Shaping a nanobody against a Lactococcus DUF7674 protein

The surface this nanobody covers is mostly helical, with aromatic and aliphatic side chains lying beside acidic glutamates. It belongs to a DUF7674 family protein from Lactococcus taiwanensis.

Target sequence: MINYDNANYVLINKFPKMREIYLEDEDYYEDLPYLFYESEFTPYIMKLIDTNSITQLKEVFEFIEKLLEMGDERLRTLVGVSVVESLFFENKFMENFEELSKLMGKHTLMEFHQCTDFKNRIENEQKK

Starting nanobody: QVQLVESGGSLVQPGGSLRLSCAASGRTPSIYAMGWFRQAPGKEREFVAAIYLKWGLANYADSAKGRFTLSRDNTKNTVYLQMNSLKPDDTAVYYCAALPPEGASLDPDDFDYWGQGTQVTVSS

The two are predicted to dock like this:
Amino acid sequence: MINYDNANYVLINKFPKMREIYLEDEDYYEDLPYLFYESEFTPYIMKLIDTNSITQLKEVFEFIEKLLEMGDERLRTLVGVSVVESLFFENKFMENFEELSKLMGKHTLMEFHQCTDFKNRIENEQKK
Amino acid sequence: QVQLVESGGSLVQPGGSLRLSCAASGRTPSIYAMGWFRQAPGKEREFVAAIYLKWGLANYADSAKGRFTLSRDNTKNTVYLQMNSLKPDDTAVYYCAALPPEGASLDPDDFDYWGQGTQVTVSS
Repeated sequence: MINYDNANYVLINKFPKMREIYLEDEDYYEDLPYLFYESEFTPYIMKLIDTNSITQLKEVFEFIEKLLEMGDERLRTLVGVSVVESLFFENKFMENFEELSKLMGKHTLMEFHQCTDFKNRIENEQKK
Repeated sequence: QVQLVESGGSLVQPGGSLRLSCAASGRTPSIYAMGWFRQAPGKEREFVAAIYLKWGLANYADSAKGRFTLSRDNTKNTVYLQMNSLKPDDTAVYYCAALPPEGASLDPDDFDYWGQGTQVTVSS
């Protein structure tokens, strides 16, 4: 039972640090999962990279893969935009992508490929 | 709820310049793109320019290319439209708009949040 409507609860039940942050401003985040994932979960992932926390990064990418595989279309869009796109623009993440990709499942890798496709599309539109 | 506030609309002579600002305020949801539409009297609202906030990439209508520049303020939730070489045909109410992450295109129907508009008049 993983879908867009329970995306925040699935995240905070898995990661205690996310639960702490969520409960400090629950009314604000309750209806704004794009904001919560982008402003809190993605920076949490970047912190794990900065500290080379491989075991926790494995848990993170297993969680992301589960959301993309088992979630509904709206949840996949949420993860794609708020997490995957955001990581795509982090220089330190992309500098380590070869090693980090070894922790990713096929659905997560596909989302990163879609970021490249979107970039190419937007650049083509700008040439007009 | 997002509140978009435009400013900078004015009366200018042909060939002049204006800078429009749009600030998003309140406790804002995620915004994927921000941009500008305009509407002249008796005409439909038309796309002018929009910027994809994370990508930093702007898309311009043909009528704006080469004359208008869309940018954002990294320290504020604000976008700017620098309009140069203004023509009488640019006379319109300019509306700031925001595209949510669910939006599929830069079509006005996909923009969920709209400002009140700011008048730009280019008089001969």

All structures and outcomes here are computational estimates, and none has been measured. Numbering runs sequentially along each chain and follows no antibody scheme.

The starting design is our first lead. Its CDR1 and CDR3 loops meet target Y34, with CDR1 also reaching V81 and E85, while CDR2 lies across the target from V81 and E85 to F118, I122 and Q126. Every mutation is in the binder.

What happens with K54R and W55F in CDR2, plus A104R in CDR3? The design ranks higher and becomes the current lead. R54 keeps lysine's salt bridge to target E85 and its hydrogen bonds to S86 and the V81 backbone, and its broader charged group adds a salt bridge to E38. F55 gives up target F88 and C115 but stays against E85, F89, F118 and K119. R104 grazes target V81 and E85, where alanine had no stable contact. The added bridge plausibly helps, though no mutation is tested alone.

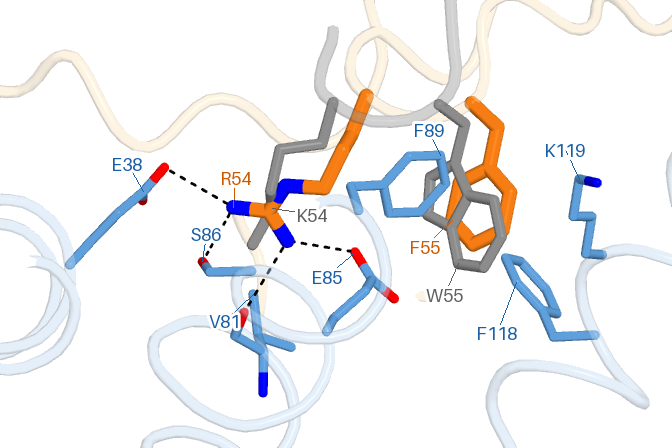
W55F and K54R near target E38, E85, F89 and F118, with old side chains gray, new ones orange and target residues blue. In every panel, a dashed line is a polar contact in that particular model; some don't hold up in repeat predictions, and the text doesn't count them.

How do S30T in CDR1 and L57A in CDR2 fare? The ranking is essentially level, so the current lead stands. Serine rested on target Y34, whereas threonine only brushes Y34 and E38. Alanine keeps leucine's contact with target I122 and drops E123. Unless the two effects cancel, position 57 seems not to need leucine's bulk.

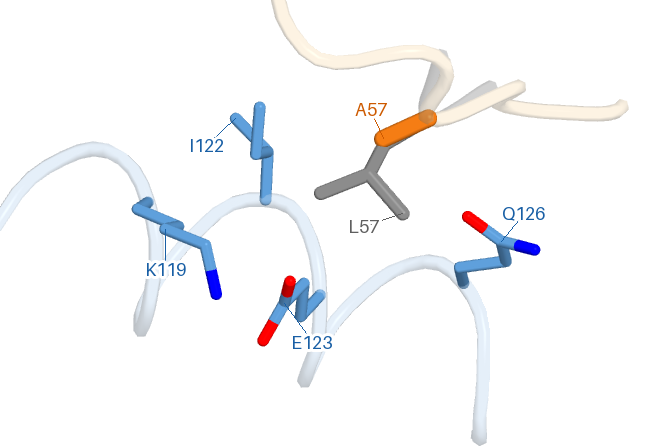
L57A beside target K119, I122, E123 and Q126.

What about T28K in CDR1 with Y52R and R54Y in CDR2? This variant ranks far lower and is dropped. It cannot be placed reliably on the target, so we have only the old contacts to go on. T28 skimmed target L32, Y52 lay against F118 and I122, and R54 paired with E38 and E85. Putting charge at a hydrophobic patch while removing it from an acidic one probably suits neither.

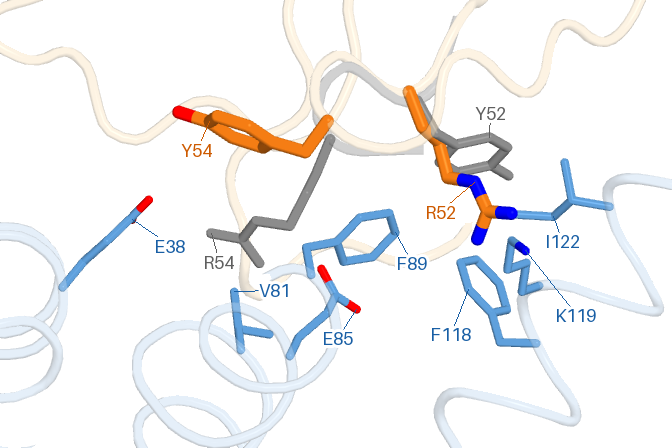
R54Y and Y52R laid onto the earlier design's pose, near target E38, E85, F118 and I122.

And if Y52N is the only mutation? The modelled interface deteriorates sharply, leaving no dependable pose, and tyrosine stays. This round isolates position 52. Asparagine is short and polar, so it presumably cannot replace the broad ring that covered target F118 and I122.

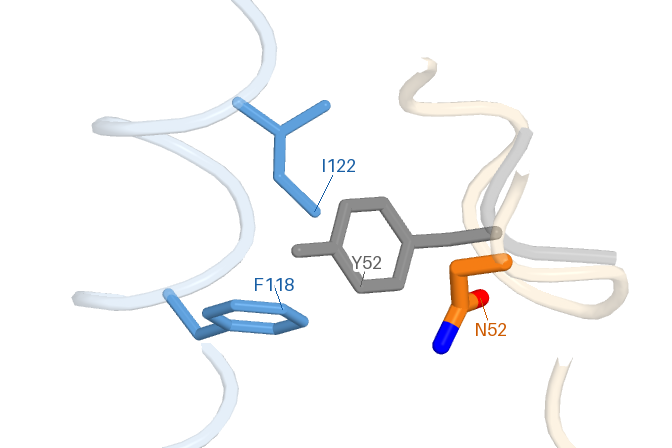
Y52N with target F118 and I122.

What follows from one mutation in each loop, S30N, F55L and P101K? The design ranks much lower and is set aside, its placement uncertain. S30 had touched target Y34, P101 had met Y34 and V81, and F55 had rested against F89 and F118. Losing an aromatic face or proline's rigidity could each be costly, but we cannot divide the blame.

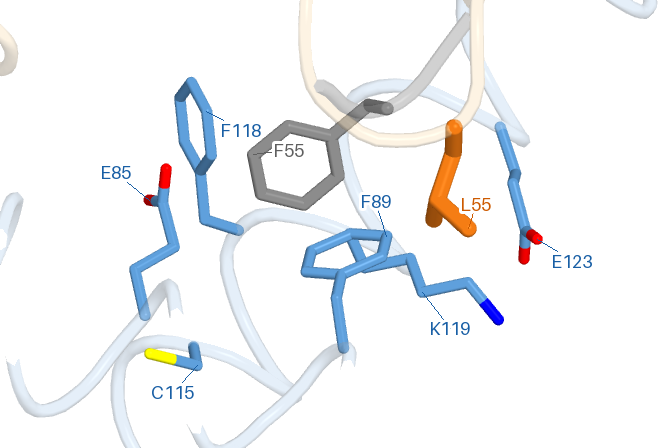
F55L superimposed on the earlier design's pose, among target E85, F89, F118 and K119.

Where does L57S in CDR2, paired with G103T in CDR3, take us? The modelled interface improves, and both mutations enter the current lead. Serine still touches target I122, lets go of E123 and forms a hydrogen bond to Q126, whose amide is a natural partner for a hydroxyl. Position 103 has no lasting target contact before or after, so contacts do not explain any part it plays.

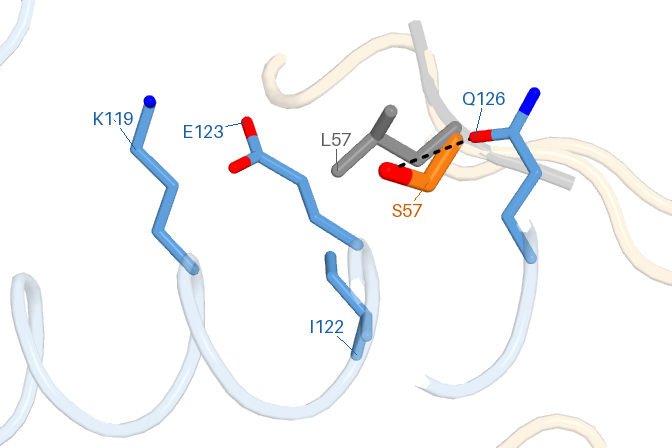
L57S alongside target I122, E123 and Q126.

What do Y32H in CDR1, F55N in CDR2 and R104L in CDR3 do together? They rank far lower and are discarded, with no trustworthy pose to inspect. In the current lead, binder Y32 lies against target V81, E85 and F118 and hydrogen-bonds to E85. F55 covers the target's aromatic patch, and R104 by now has a salt bridge to E85. Shrinking one ring, removing another and deleting a charge probably undermines both packing and polar pairing.

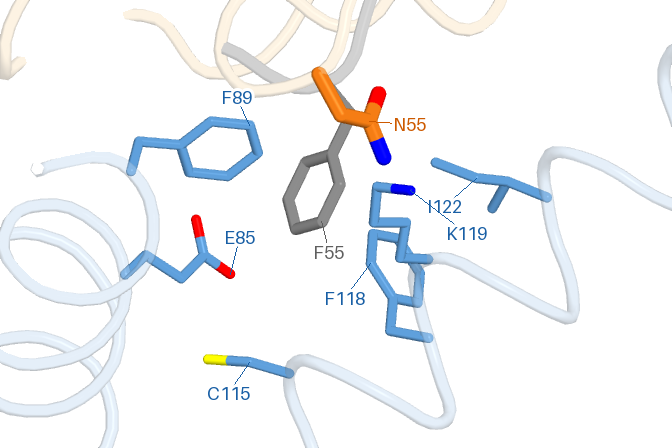
F55N laid over the earlier design's pose, near target E85, F89, F118 and I122.

What does S30L in CDR1 do by itself? The design ranks far higher and takes over as the current lead. Serine was only glancing off target Y34, while leucine settles against target L35. Nearby, binder P29 gains contact with target E38. The gain belongs to this one mutation, and the likely reason is that two leucines bury hydrophobic surface together, perhaps seating the loop better as well.

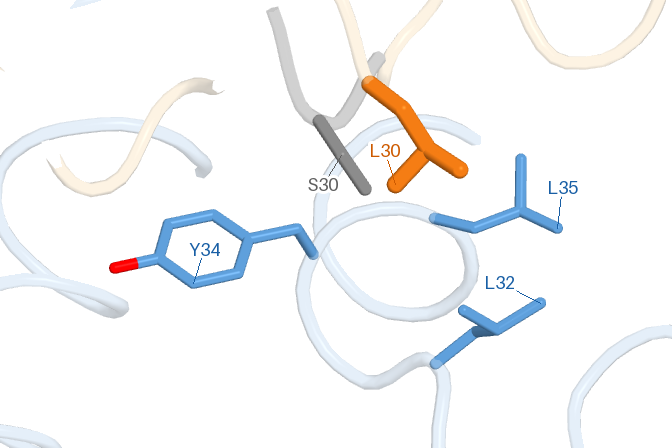
S30L next to target L32, Y34 and L35.

How does the isomer compare, in L30I? It ranks lower, so leucine remains. Isoleucine keeps target L35 and adds Y34 and E38, but its neighbours lose out: binder R27 leaves target L32 and L35, and binder P29 leaves L35. Branching close to the backbone may shift the loop. A residue can touch more of the target while the design as a whole slips.

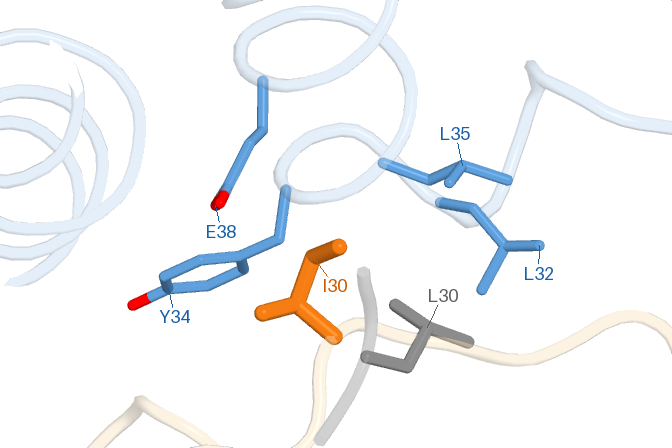
L30I among target L32, Y34, L35 and E38.

What comes of the adjacent CDR2 mutations S57L and A58T? The modelled interface deteriorates greatly, and neither is kept. Leucine spreads over target I122, E123 and Q126 but cannot make serine's hydrogen bond to Q126. Position 58 retains its own bond to Q126, which uses the backbone. Over in CDR1, R27 loses target L35 and P29 loses target E38, suggesting that the added bulk nudges the whole nanobody.

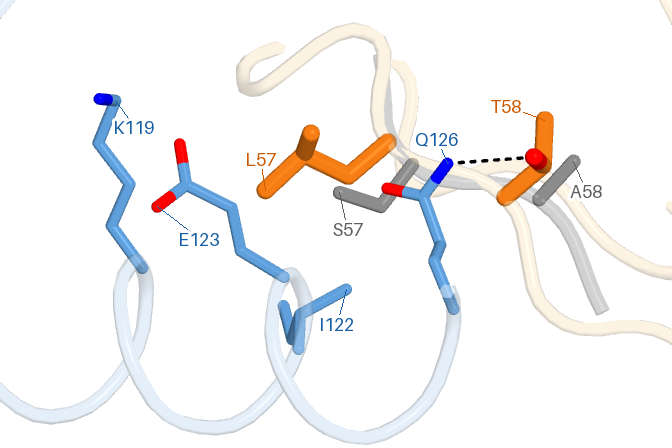
S57L and A58T beside target I122, E123 and Q126.

Suppose we combine F55R in CDR2 with P101M in CDR3? The result ranks much lower and goes no further. Methionine extends proline's contact with target Y34 to E38 and V81. Arginine, however, holds only target F89, surrendering E85, F118, K119 and I122. Binder S57 also loses target I122, and P29 loses E38. A flexible, charged chain seems a poor substitute for the ring, though methionine may share responsibility.

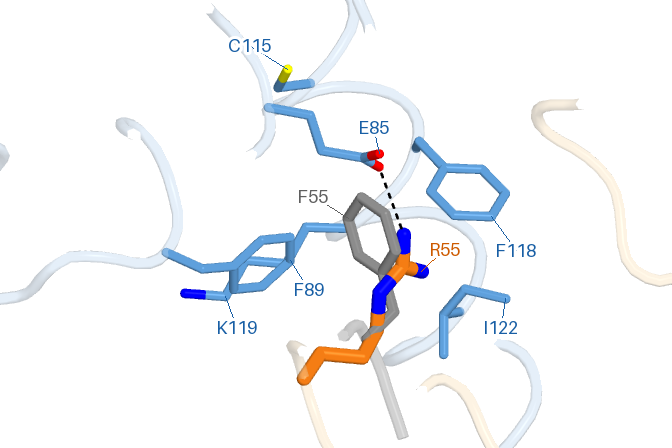
F55R with target E85, F89, F118, K119 and I122.

How does the design respond to S57A in CDR2 with E102S and R104S in CDR3? It ranks far lower, leaving the current lead in place. Alanine retains target I122 but has no hydroxyl for Q126. S102 only skims target Y34, where glutamate packed, and S104 trades arginine's packing against target V81 for a faint touch on F118. All three side chains shrink, and their losses may add up.

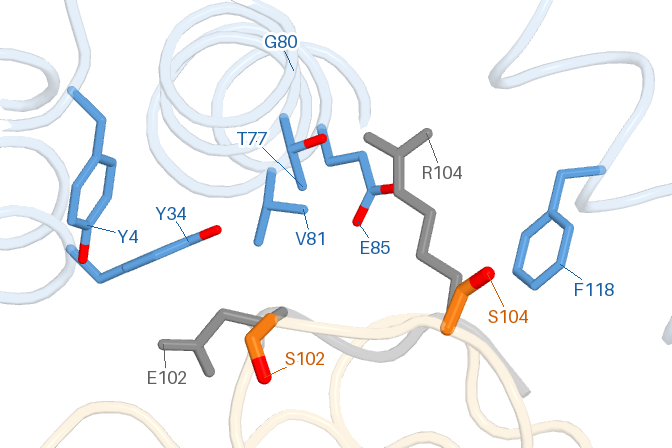
R104S and E102S near target Y34, V81, E85 and F118.

What of Y52W, R54G and A58I, all within CDR2? The modelled interface deteriorates severely, and the set is rejected. Tryptophan preserves the contacts with target F118 and I122, I58 keeps the backbone bond to Q126, and CDR1 even gains contacts. Glycine, though, forfeits the salt bridges to target E38 and E85 and the hydrogen bond to V81, scarcely reaching F89. That makes R54G the likeliest cause, although it is not isolated.

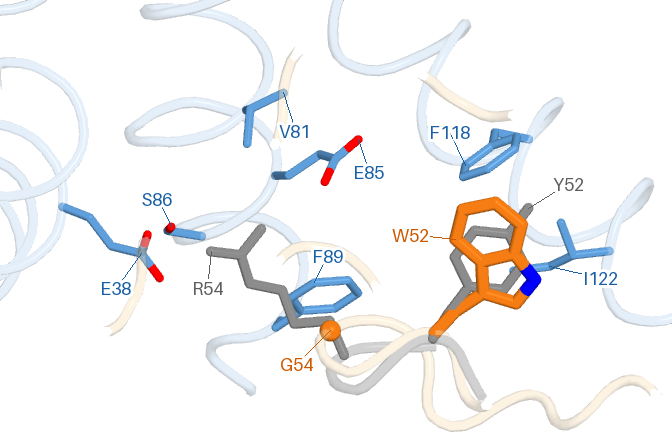
R54G and Y52W among target E38, V81, E85, F118 and I122.

Where do R27H in CDR1 and F55M and S57D in CDR2 land? They rank far below the current lead and are not adopted. Histidine keeps target Y28 and L35 but misses L32. Methionine keeps target E85, F89 and F118 but misses K119 and I122. Aspartate touches target I122 and Q126 without serine's hydrogen bond, and brings negative charge near E123. Thinner packing in both loops may account for the fall.

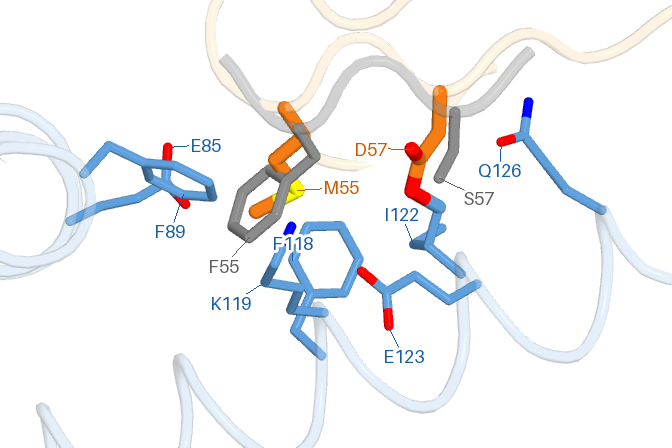
F55M and S57D beside target F89, F118, I122 and Q126.

What is the effect of E102G and D112N in CDR3? The design ranks higher, and both pass into the current lead. Glycine exchanges glutamate's packing against target Y34 for light touches on Y34, T77 and V81, while position 112 has no steady contact either way. The contacts do not explain the gain. Removing two negative charges might suit this acidic target, or glycine might relax the loop.

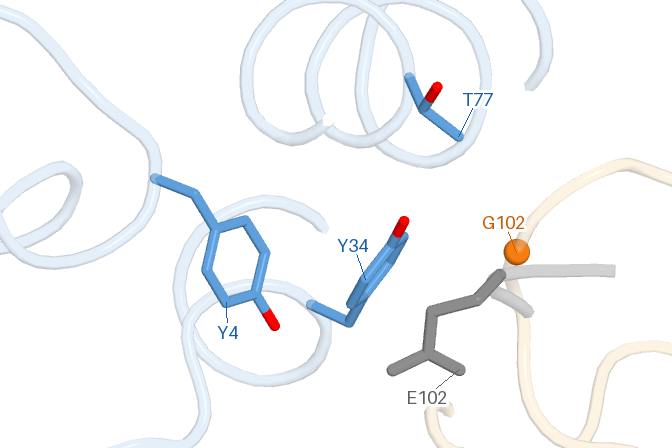
E102G near target Y4, Y34 and T77.

What if L30S, F55W and G102E restore a starting residue in each loop? The variant ranks far lower, and the current lead holds. Serine leaves target L32 and L35 for Y34 and a hydrogen bond to E38. Tryptophan adds target F88, C115 and a hydrogen bond to E85, while E102 makes only glancing contacts. Binder R27, P101 and R104 gain contacts, but P29 loses target L35 and E38, and Y52 loses I122. The earlier S30L round points to the missing leucine, without clearing the other two mutations.

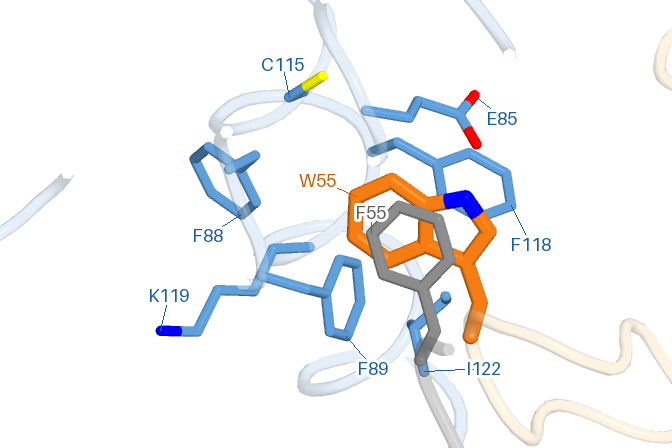
F55W among target E85, F88, F89, C115 and F118.

The best design overall carries S30L, K54R, W55F, L57S, E102G, G103T, A104R and D112N. It ranks far higher than the start, and its interface is predicted with confidence.

Final nanobody: QVQLVESGGSLVQPGGSLRLSCAASGRTPLIYAMGWFRQAPGKEREFVAAIYLRFGSANYADSAKGRFTLSRDNTKNTVYLQMNSLKPDDTAVYYCAALPPGTRSLDPDDFNYWGQGTQVTVSS

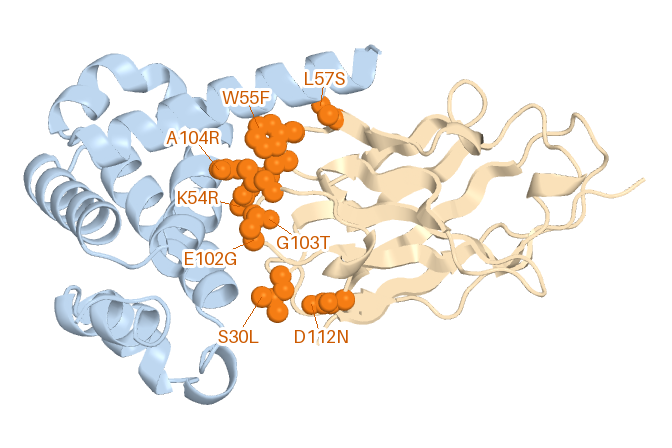
The whole final complex, with the target pale blue, the binder pale orange and side chains that differ from the start as orange spheres.

So what does this target want from a binder? In CDR1, the predictions favor leucine at 30 against target L32 and L35, with binder R27 and P29 packing alongside. In CDR2, they favor aromatic rings: tyrosine at 52 on target F118 and I122, and phenylalanine at 55 against F89 and F118. For the acidic stretch, they favor arginine at 54, bridging target E38 and E85, with binder Y32 and R104 also engaging E85. Only positions 30 and 52 are tested alone, so the other preferences are less certain.

At the edges, the predictions lean toward a small residue such as serine at 57 beside target I122. Its hydrogen bond to Q126 is absent from the final model, where the backbone of binder A58 still bonds to that residue. They also lean toward proline at 101 on target Y34, and a less acidic CDR3. The changes to avoid, on this evidence, are serine or isoleucine at 30, losing the ring at 52 or 55, stripping the positive charge from 54 or 104, and adding bulk at 57 and 58 together.